Interviewer: A tryptophan stands out in the middle of this largely hydrophobic, helical site, one turn from an arginine. It belongs to a VanZ-like domain-containing protein from Neisseriaceae.

The target sequence is: MKFMKNKWFIFALMWFGLITYGLLRESSPDGVSLFPYFDKVAHFLLFFCQTWLLARAFLAAKMRVPYMSLWVVMLILAFGTECAQATLTTTRDADFWDGVADMFGASIALLFAQKASEIFTRQSDEKKA

The starting design, a 93-residue minibinder, is: SKEKLKKLLKKAEEALEELDEKIMIIPAVFFLLLFLSAKSDDSEENEAILKMLKEMLKIQIKMLIEAMIKFFKEVDKFKEEEEKEEEKEKKKQ

Predicted complex (target, then binder):
């Protein structure tokens, strides 16, 4: 129950809903493009934030972050969203480079989560001493 | 010293909190972008708001990178001092 109630897990669920709505919603043919490569930056940021929130939920629950499991989950999510985009839109094929941006974002988030775990682990060791 | 170690840990924790705040602003900006894009047709007011959000996103990305670098530096400082204290404890044995 502790993991399910912490604010980081709740934020992760809310962000997952936003990713699903934002990536799967097909608007006008050009969509919203704020600057060059915006869709690649958006994919990076969306997956970076999603992965970070999930990792922080584990750290807040004083649990070990399952880095490989999270990476695989995010890989499944990246693949699933590309498949869903290809299915729900007739104008776009699955874009391999969107998946690369997704997984790069997830990977960077896990790197930072590993760094963050260094100070959480020491807090646990101080309690034992 | 153990007092220095506690101060460095506190600074690393503060840097993490700053990083968390910078990360959490990104979802808020994306929520606003999606909401405005879905709610309104092409209007002069919506174009101005979208341009402002674009600039806010660029600034937020820069601030995020700065917070990420600061976080790494503060944790590294803590780990270096921790290693020094562990070596001192071994020599006292």
């Amino acid at each position: 129950m502790k993991f399910m109630k912490n604010k980081w897990f709740i934020f992760a669920l809310m962000w997952f809903g936003l990713i699903t709505y934002g990536l799967l919603r097909e608007s006008s043919p050009d969509g919203v493009s704020l600057f060059p490569y915006f869709d690649k930056v958006a994919h990076f940021l969306l997956f970076f934030c999603q992965t970070w929130l999930l990792a922080r939920a584990f750290l807040a629950a004083k649990m070990r972050v399952p880095y490989m499991s999270l990476w695989v989950v995010m890989l499944i999510l990246a693949f699933g969203t590309e498949c869903a985009q290809a299915t729900l839109t007739t104008t776009r094929d699955a874009d391999f480079w969107d998946g690369v941006a997704d997984m790069f974002g997830a990977s960077i988030a896990l790197l930072f989560a590993q760094k963050a775990s260094e100070i959480f682990t020491r807090q646990s060791d101080e309690k034992k001493a | 010293s153990k007092e220095k170690l506690k101060k460095l840990l506190k600074k690393a924790e503060e840097a993490l909190e700053e990083l968390d705040e910078k990360i959490m602003i990104i979802p808020a900006v994306f929520f606003l972008l999606l909401f405005l894009s879905a709610k309104s047709d092409d209007s002069e007011e919506n174009e101005a708001i979208l341009k402002m959000l674009k600039e806010m996103l660029k600034i937020q990305i820069k601030m995020l990178i700065e917070a990420m670098i600061k976080f790494f530096k503060e944790v590294d400082k803590f780990k270096e001092e921790e290693e020094k204290e562990e070596e001192k404890e071994k020599k006292k044995q």

How do the two meet?

Designer: That tryptophan is the target's Trp52, and the arginine is Arg56. The binder lays two helices against the site, the first across Trp52 and Trp15, the second along the target's Phe35, Phe112 and Lys115. Every structure and outcome here comes from computational prediction, with nothing measured. Each candidate is compared with the parent sequence, meaning the best design up to that point.

Interviewer: What happens with glutamine in place of Lys58 and tryptophan in place of Phe72?

Designer: The pair is predicted to be advantageous and becomes the parent sequence. Both sit on the binder's second helix. Gln58 settles against the target's Phe35, which lysine only grazes, while Trp72 keeps the contacts with the target's Phe112 and Lys115. A broader ring may cover that surface better, but either substitution could supply the gain.

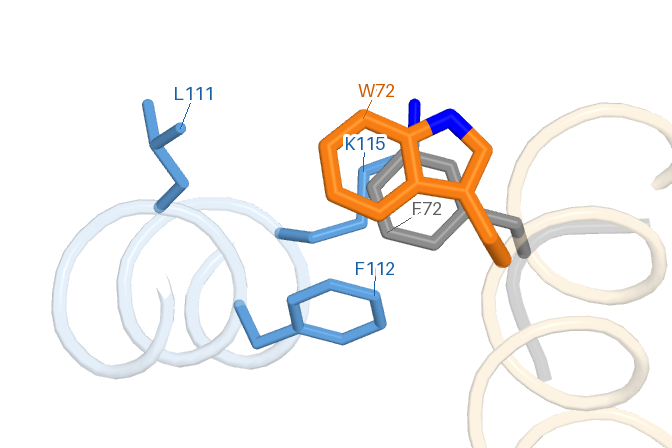
Tryptophan in place of Phe72 near the target's Leu111, Phe112 and Lys115, with the old side chain gray, the new one orange and target residues blue. Only one of the repeated predictions is pictured each time, with dashes for its possible hydrogen bonds; the text counts only contacts that most of the models share.

Interviewer: And isoleucine in place of Leu34, with glutamate in place of Val75?

Designer: That candidate is predicted to be damaging, so it is dropped. On the first helix, Ile34 keeps the target's Tyr21 and trades Gly22 for Arg25. On the second, Glu75 forms a salt bridge to the target's Arg122, but loses valine's packing against Glu118 and Ile119 and brings its negative charge near Glu118. Repulsion and lost packing plausibly outweigh the bridge.

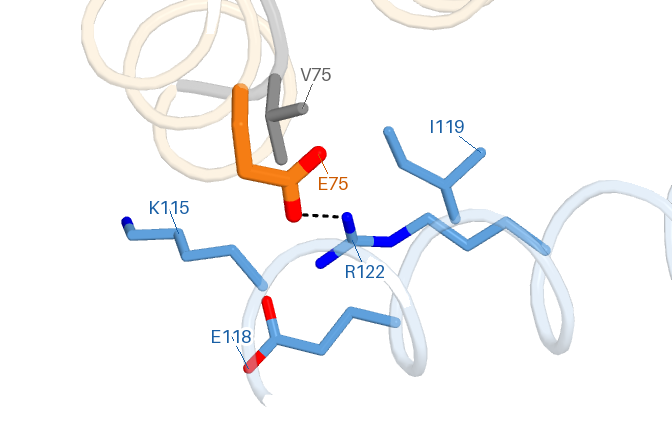
Glutamate in place of Val75, with the target's Lys115, Glu118, Ile119 and Arg122.

Interviewer: What about glutamate in place of Phe71 and glutamine in place of Trp72?

Designer: This is predicted to be severely damaging, and the parent sequence stays. The original rings together cover the target's Phe112, Lys115 and Ala116. With both replaced by polar side chains, the binder has no reliable placement, so there are no new contacts to describe. I infer that this patch needs hydrophobic cover.

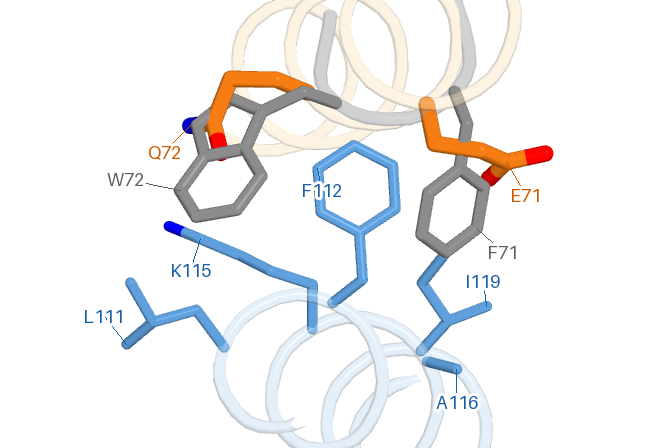
Glutamate in place of Phe71 and glutamine in place of Trp72, with the target's Leu111, Phe112, Lys115, Ala116 and Ile119.

Interviewer: How does glutamate in place of Asp20 fare, alongside leucine in place of Glu82?

Designer: Together they are predicted to be damaging and are not kept. Asp20, on the first helix, hydrogen-bonds to the target's Trp52 and pairs with Arg56. The longer glutamate retains that salt bridge but loses the hydrogen bond. Leu82 still touches the target's Arg122, without glutamate's ability to pair with its charge. Either lost polar interaction could matter.

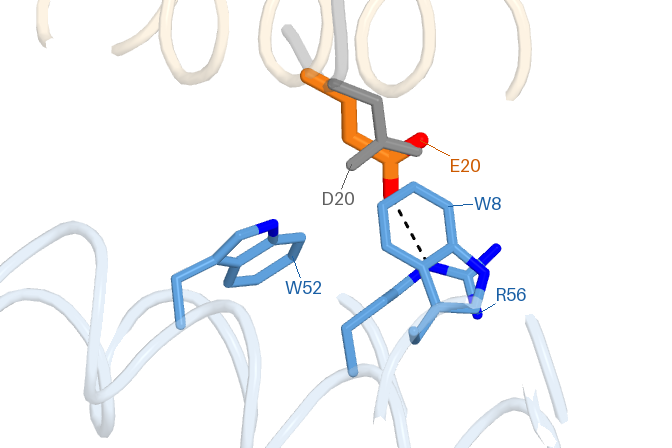
Glutamate in place of Asp20, with the target's Trp8, Trp52 and Arg56.

Interviewer: Suppose we take leucine in place of Met24 and isoleucine in place of Phe31.

Designer: Both together are predicted to be tolerated, with no real gain, so the parent sequence stands. Leu24 keeps the target's Phe11 and adds Trp8, and Ile31 meets the target's Leu18 as phenylalanine does. These first-helix positions seem to accept more than one hydrophobic shape.

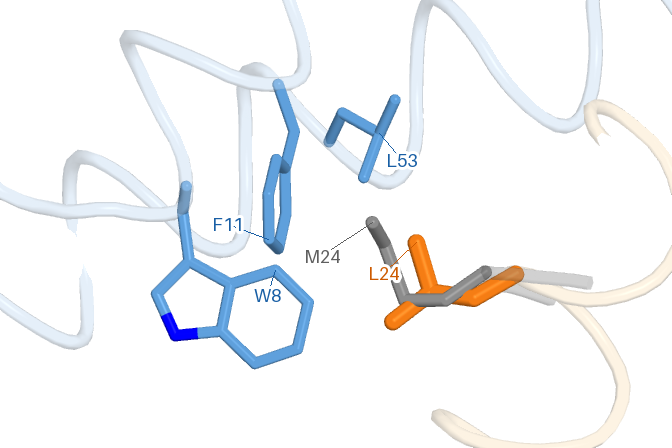
Leucine in place of Met24, with the target's Trp8, Phe11 and Leu53.

Interviewer: What does methionine in place of Pro27 do?

Designer: On its own it is predicted to be advantageous, and it enters the parent sequence. Proline here rests only on the target's Trp15, whereas methionine also reaches Cys49 and Leu53. Its flexible, nonpolar chain suits that surface. It also restores a backbone hydrogen-bond donor within the first helix, so the gain may reflect a more regular helix as well as packing.

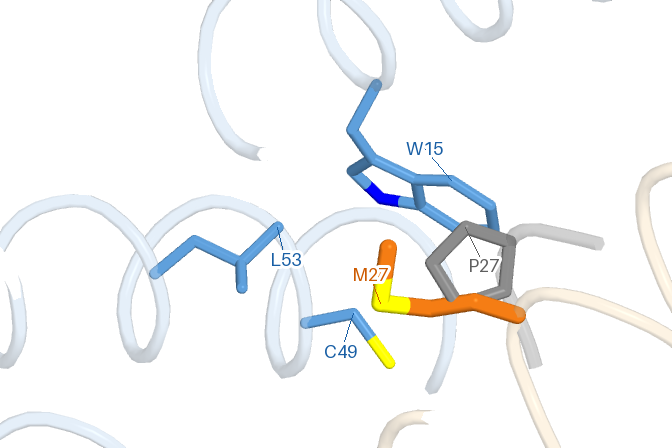
Methionine in place of Pro27, with the target's Trp15, Cys49 and Leu53.

Interviewer: Then aspartate in place of Ser40, with leucine in place of Phe78?

Designer: They are predicted to be tolerated, without displacing the parent sequence. Position 40 lies in a binder loop and has no lasting target contact either way. Leu78 loses phenylalanine's hold on the target's Ile119 and just brushes Arg122. That ring may be dispensable, though new contacts from the binder's Leu9 and Glu13 could compensate.

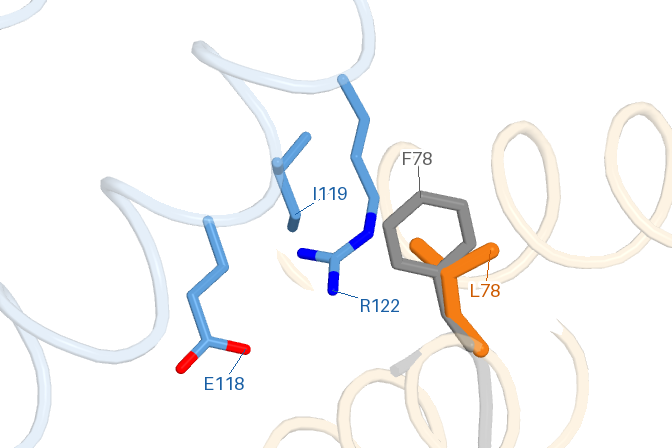
Leucine in place of Phe78, with the target's Glu118, Ile119 and Arg122.

Interviewer: And leucine in place of Asp42?

Designer: The prediction is that it is tolerated but neutral, and it is left out. Neither side chain at this loop position makes steady contact with the target, which probably explains why removing the charge matters so little.

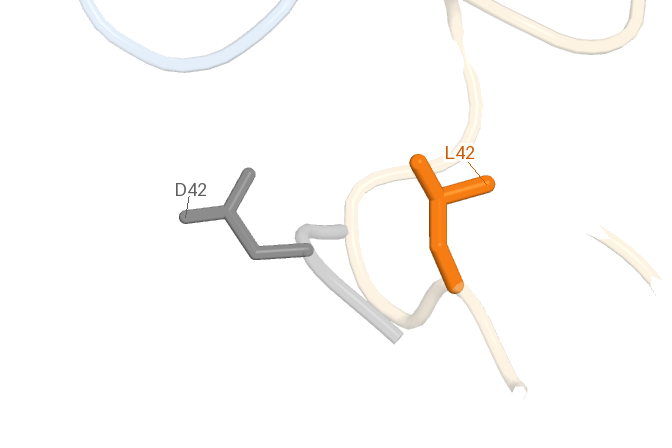
Leucine in place of Asp42, with the old binder laid onto the new pose and no target residue close enough to draw.

Interviewer: What comes of methionine in place of Glu13 and valine in place of Met68?

Designer: The combination is predicted to be damaging and is discarded. Met13 gains packing on the target's Ile119 and Phe120, where glutamate makes only slight contact with Ile119. But Met68 spans the target's Phe48 and Phe112, and the shorter valine reaches only Phe112. The binder's Ile61 and Phe71 also lose contacts, suggesting that the second helix sits less snugly.

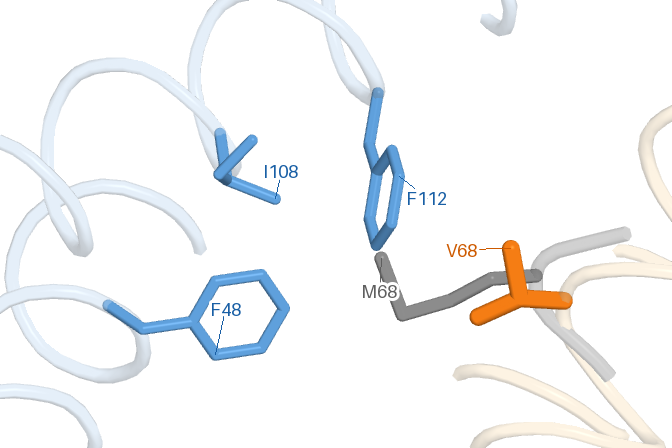
Valine in place of Met68, with the target's Phe48, Ile108 and Phe112.

Interviewer: How about isoleucine in place of Phe30 and glycine in place of Lys54?

Designer: This pair is predicted to be advantageous, and both are carried forward. Ile30 keeps the target's Trp15 and Leu45 but gives up Ala42 and Leu46. Gly54 loses lysine's contact with the target's Phe38 and merely skims its Leu34 and Phe35. Meanwhile, the binder's Leu33 gains the target's Leu34, and Leu57 gains Phe35. Less bulk may let that target loop settle against the binder, though neither substitution can be credited alone.

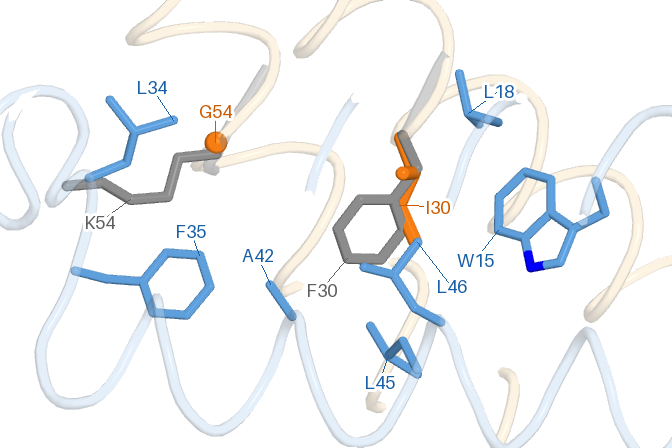
Isoleucine in place of Phe30 and glycine in place of Lys54, with target residues including Trp15, Leu34, Phe35 and Leu45.

Interviewer: What of phenylalanine in place of Leu5 and leucine in place of Met56?

Designer: They are predicted to be tolerated, and the parent sequence is unchanged. Neither original residue has a steady partner on the target. Phe5 only grazes the target's Glu126, and Leu56 gains no contact, so both appear peripheral.

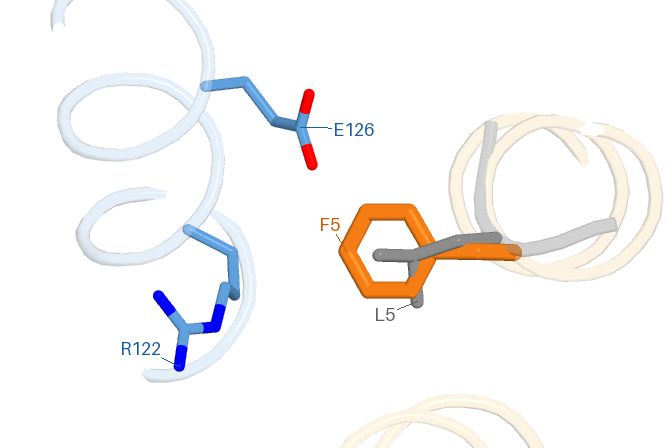
Phenylalanine in place of Leu5, with the target's Arg122 and Glu126.

Interviewer: And valine in place of Met27, together with phenylalanine in place of the binder's Leu34?

Designer: Predicted to be tolerated, this candidate performs about like the parent sequence and is not adopted. Val27 holds the target's Trp15 and Cys49 but falls short of Leu53. Phe34 keeps the target's Leu18 and Gly22 and adds Pro29. Either reaching Leu53 is optional, or the new ring offsets its loss.

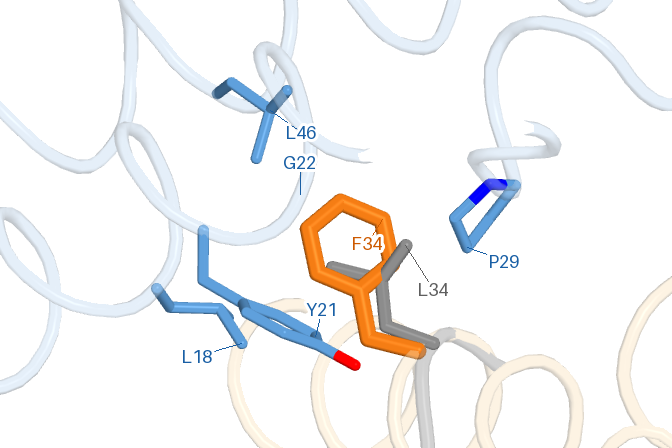
Phenylalanine in place of the binder's Leu34, with the target's Leu18, Tyr21, Gly22, Pro29 and Leu46.

Interviewer: What follows from asparagine in place of Gln60 and phenylalanine in place of Leu64?

Designer: These too are predicted to be tolerated, and neither is retained. Position 60 has no stable target contact with either amide. Leu64 lies at the fringe of the target's Leu45 and Phe48, while phenylalanine rests firmly on Phe48. That added aromatic contact brings no evident benefit.

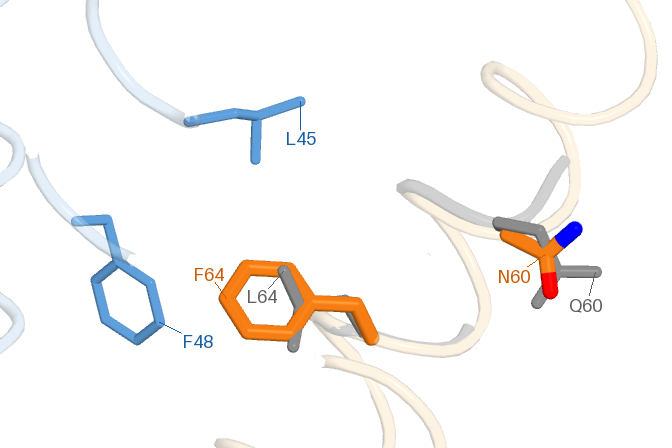
Phenylalanine in place of Leu64 and asparagine in place of Gln60, with the target's Leu45 and Phe48.

Interviewer: How does phenylalanine in place of Met24 compare?

Designer: It is predicted to be tolerated, with no advantage, so methionine stays. Both side chains lie against the target's Trp8 and Phe11. Considering the earlier leucine as well, nonpolar character seems to count here more than exact shape.

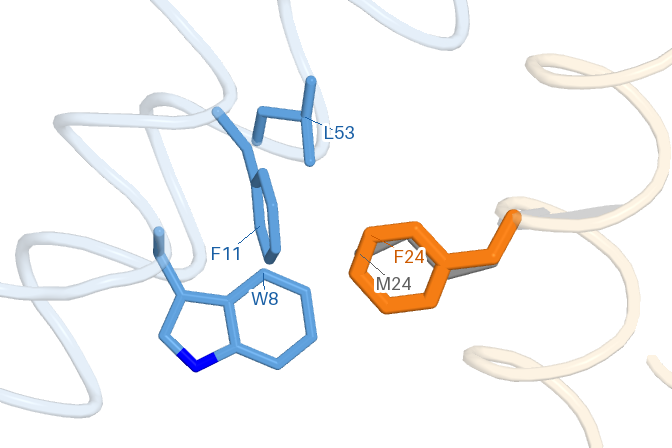
Phenylalanine in place of Met24, with the target's Trp8, Phe11 and Leu53.

Interviewer: Take tyrosine in place of Ile26 and valine in place of Ser37.

Designer: That pairing is predicted to be damaging and is set aside. Tyr26 keeps isoleucine's contact with the target's Leu45 and extends to Trp15 and Cys49. However, the binder's Met27 loses Cys49 and its Ile30 loses Leu45, so the large ring may be crowding its neighbors. Position 37 hardly meets the target's Arg25 with either side chain.

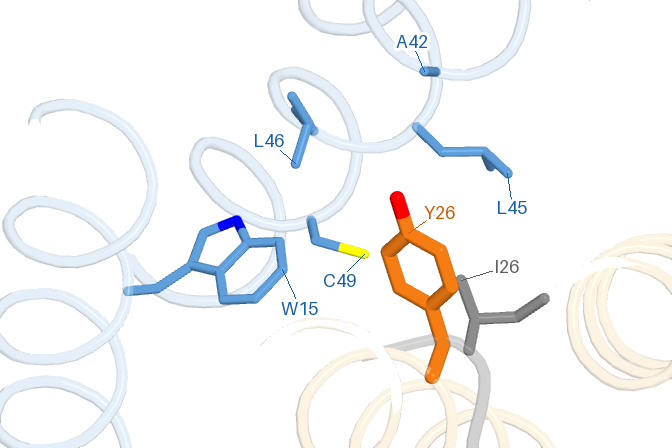
Tyrosine in place of Ile26, with the target's Trp15, Ala42, Leu45, Leu46 and Cys49.

Interviewer: What about proline in place of Met27, with arginine in place of Lys79?

Designer: The result is predicted to be strongly damaging, and the parent sequence holds. Proline keeps only the target's Trp15, losing Cys49 and Leu53, and the binder's Met24, Ile30 and Leu34 each lose packing too. Arg79 adds a salt bridge to the target's Glu118, which lysine already touches, but approaches the like-charged Arg122. Given the earlier single substitution at 27, I suspect proline most, perhaps through distortion of the helix.

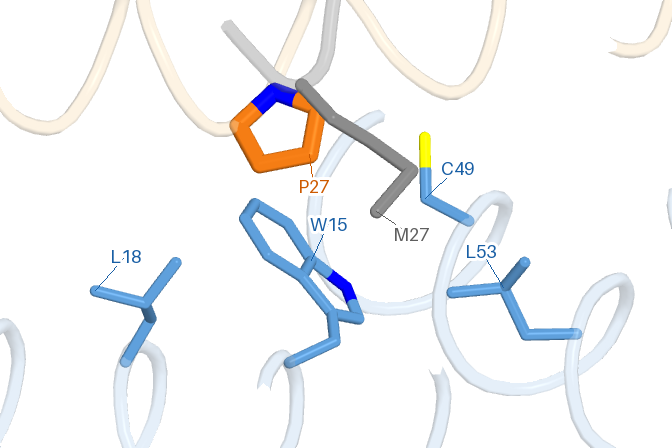
Proline in place of Met27, with the target's Trp15, Leu18, Cys49 and Leu53.

Interviewer: And arginine in place of Leu19, plus glutamine in place of the binder's Leu34?

Designer: These substitutions are predicted to be damaging, so both leucines remain. Leu19 lies against the target's Trp52, which arginine scarcely reaches, and nearby contacts with that ring rearrange. Gln34 keeps the target's Leu18 but loses Gly22. Both put polar groups on a greasy surface, a likely cost that cannot be divided between them.

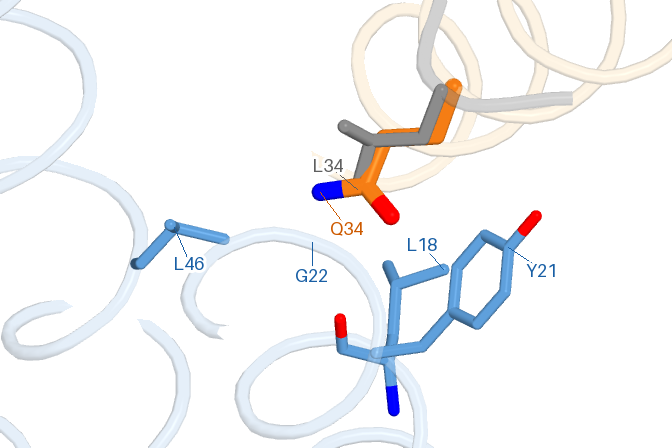
Glutamine in place of the binder's Leu34, with the target's Leu18, Tyr21, Gly22 and Leu46.

Interviewer: What happens with leucine in place of Ile30 and isoleucine in place of Leu57?

Designer: The exchange is predicted to be tolerated, leaving the parent sequence as it is. Leu30 adds the target's Leu46 to Trp15 and Leu45, while Ile57 keeps the target's Phe35 and loses Leu45. Size and hydrophobicity are preserved, which may explain the even outcome.

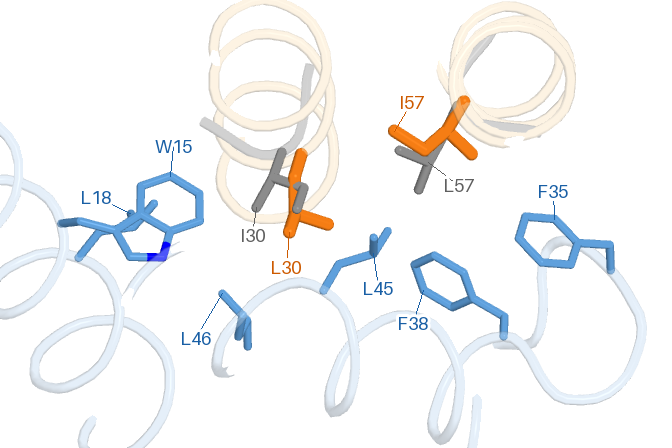
Leucine in place of Ile30 and isoleucine in place of Leu57, with target residues including Trp15, Phe35, Leu45 and Leu46.

Interviewer: And leucine in place of Ile30 by itself?

Designer: Alone it is also predicted to be tolerated, and isoleucine is kept. Leucine contacts the same target residues, Trp15 and Leu45, and the binder's Leu57 picks up Phe38. The position seems indifferent to where the side chain branches.

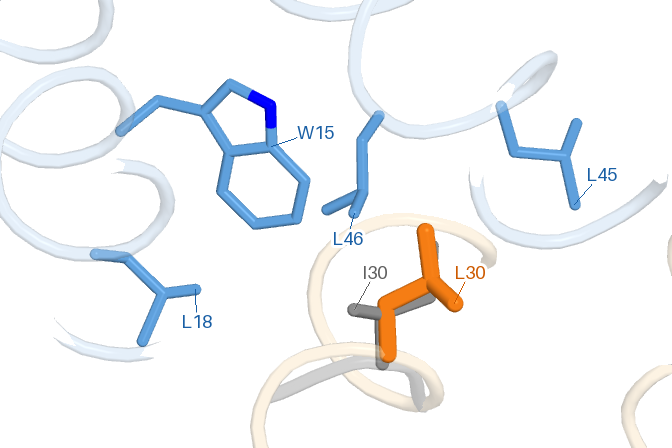
Leucine in place of Ile30, with the target's Trp15, Leu18, Leu45 and Leu46.

Interviewer: Which design comes out best overall?

Designer: The one carrying Met27, Ile30, Gly54, Gln58 and Trp72. It is predicted to be far better than the start, with a confidently modelled interface.

Its sequence is: SKEKLKKLLKKAEEALEELDEKIMIIMAVIFLLLFLSAKSDDSEENEAILKMLGEMLQIQIKMLIEAMIKFWKEVDKFKEEEEKEEEKEKKKQ

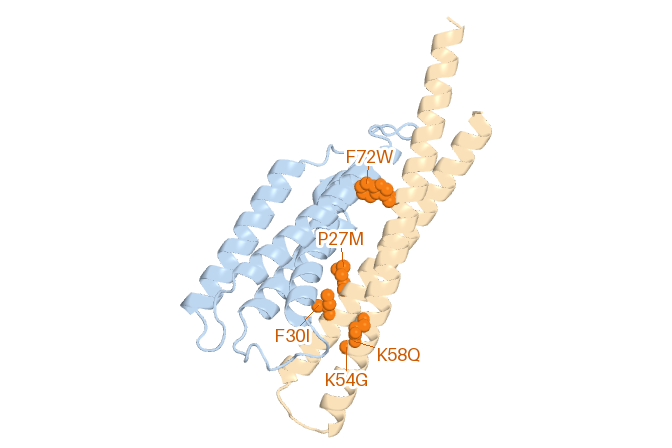
The whole final complex, with the target pale blue, the binder pale orange and side chains that differ from the start as orange spheres.

Interviewer: So what does this target want from a binder?

Designer: The predictions favor a broad hydrophobic face across two helices. On the first, that means Leu19 against the target's Trp52, a nonpolar residue at 24 against Trp8 and Phe11, methionine at 27 by Trp15 and Cys49, and isoleucine or leucine at 30 against Leu45. Asp20 supplies the polar match to the target's Trp52 and Arg56.

On the second helix, they favor Gly54 and Gln58 near the target's Phe35, Met68 spanning Phe48 and Phe112, aromatics at 71 and 72 over Phe112 and Lys115, and Val75 against Ile119.

The clearest thing to avoid is proline at 27. Paired substitutions also argue against polar residues at both 71 and 72 or both 19 and 34, a bulky ring at 26, a short side chain at 68, a longer acid at 20, and a negative charge at 75 beside the target's Glu118.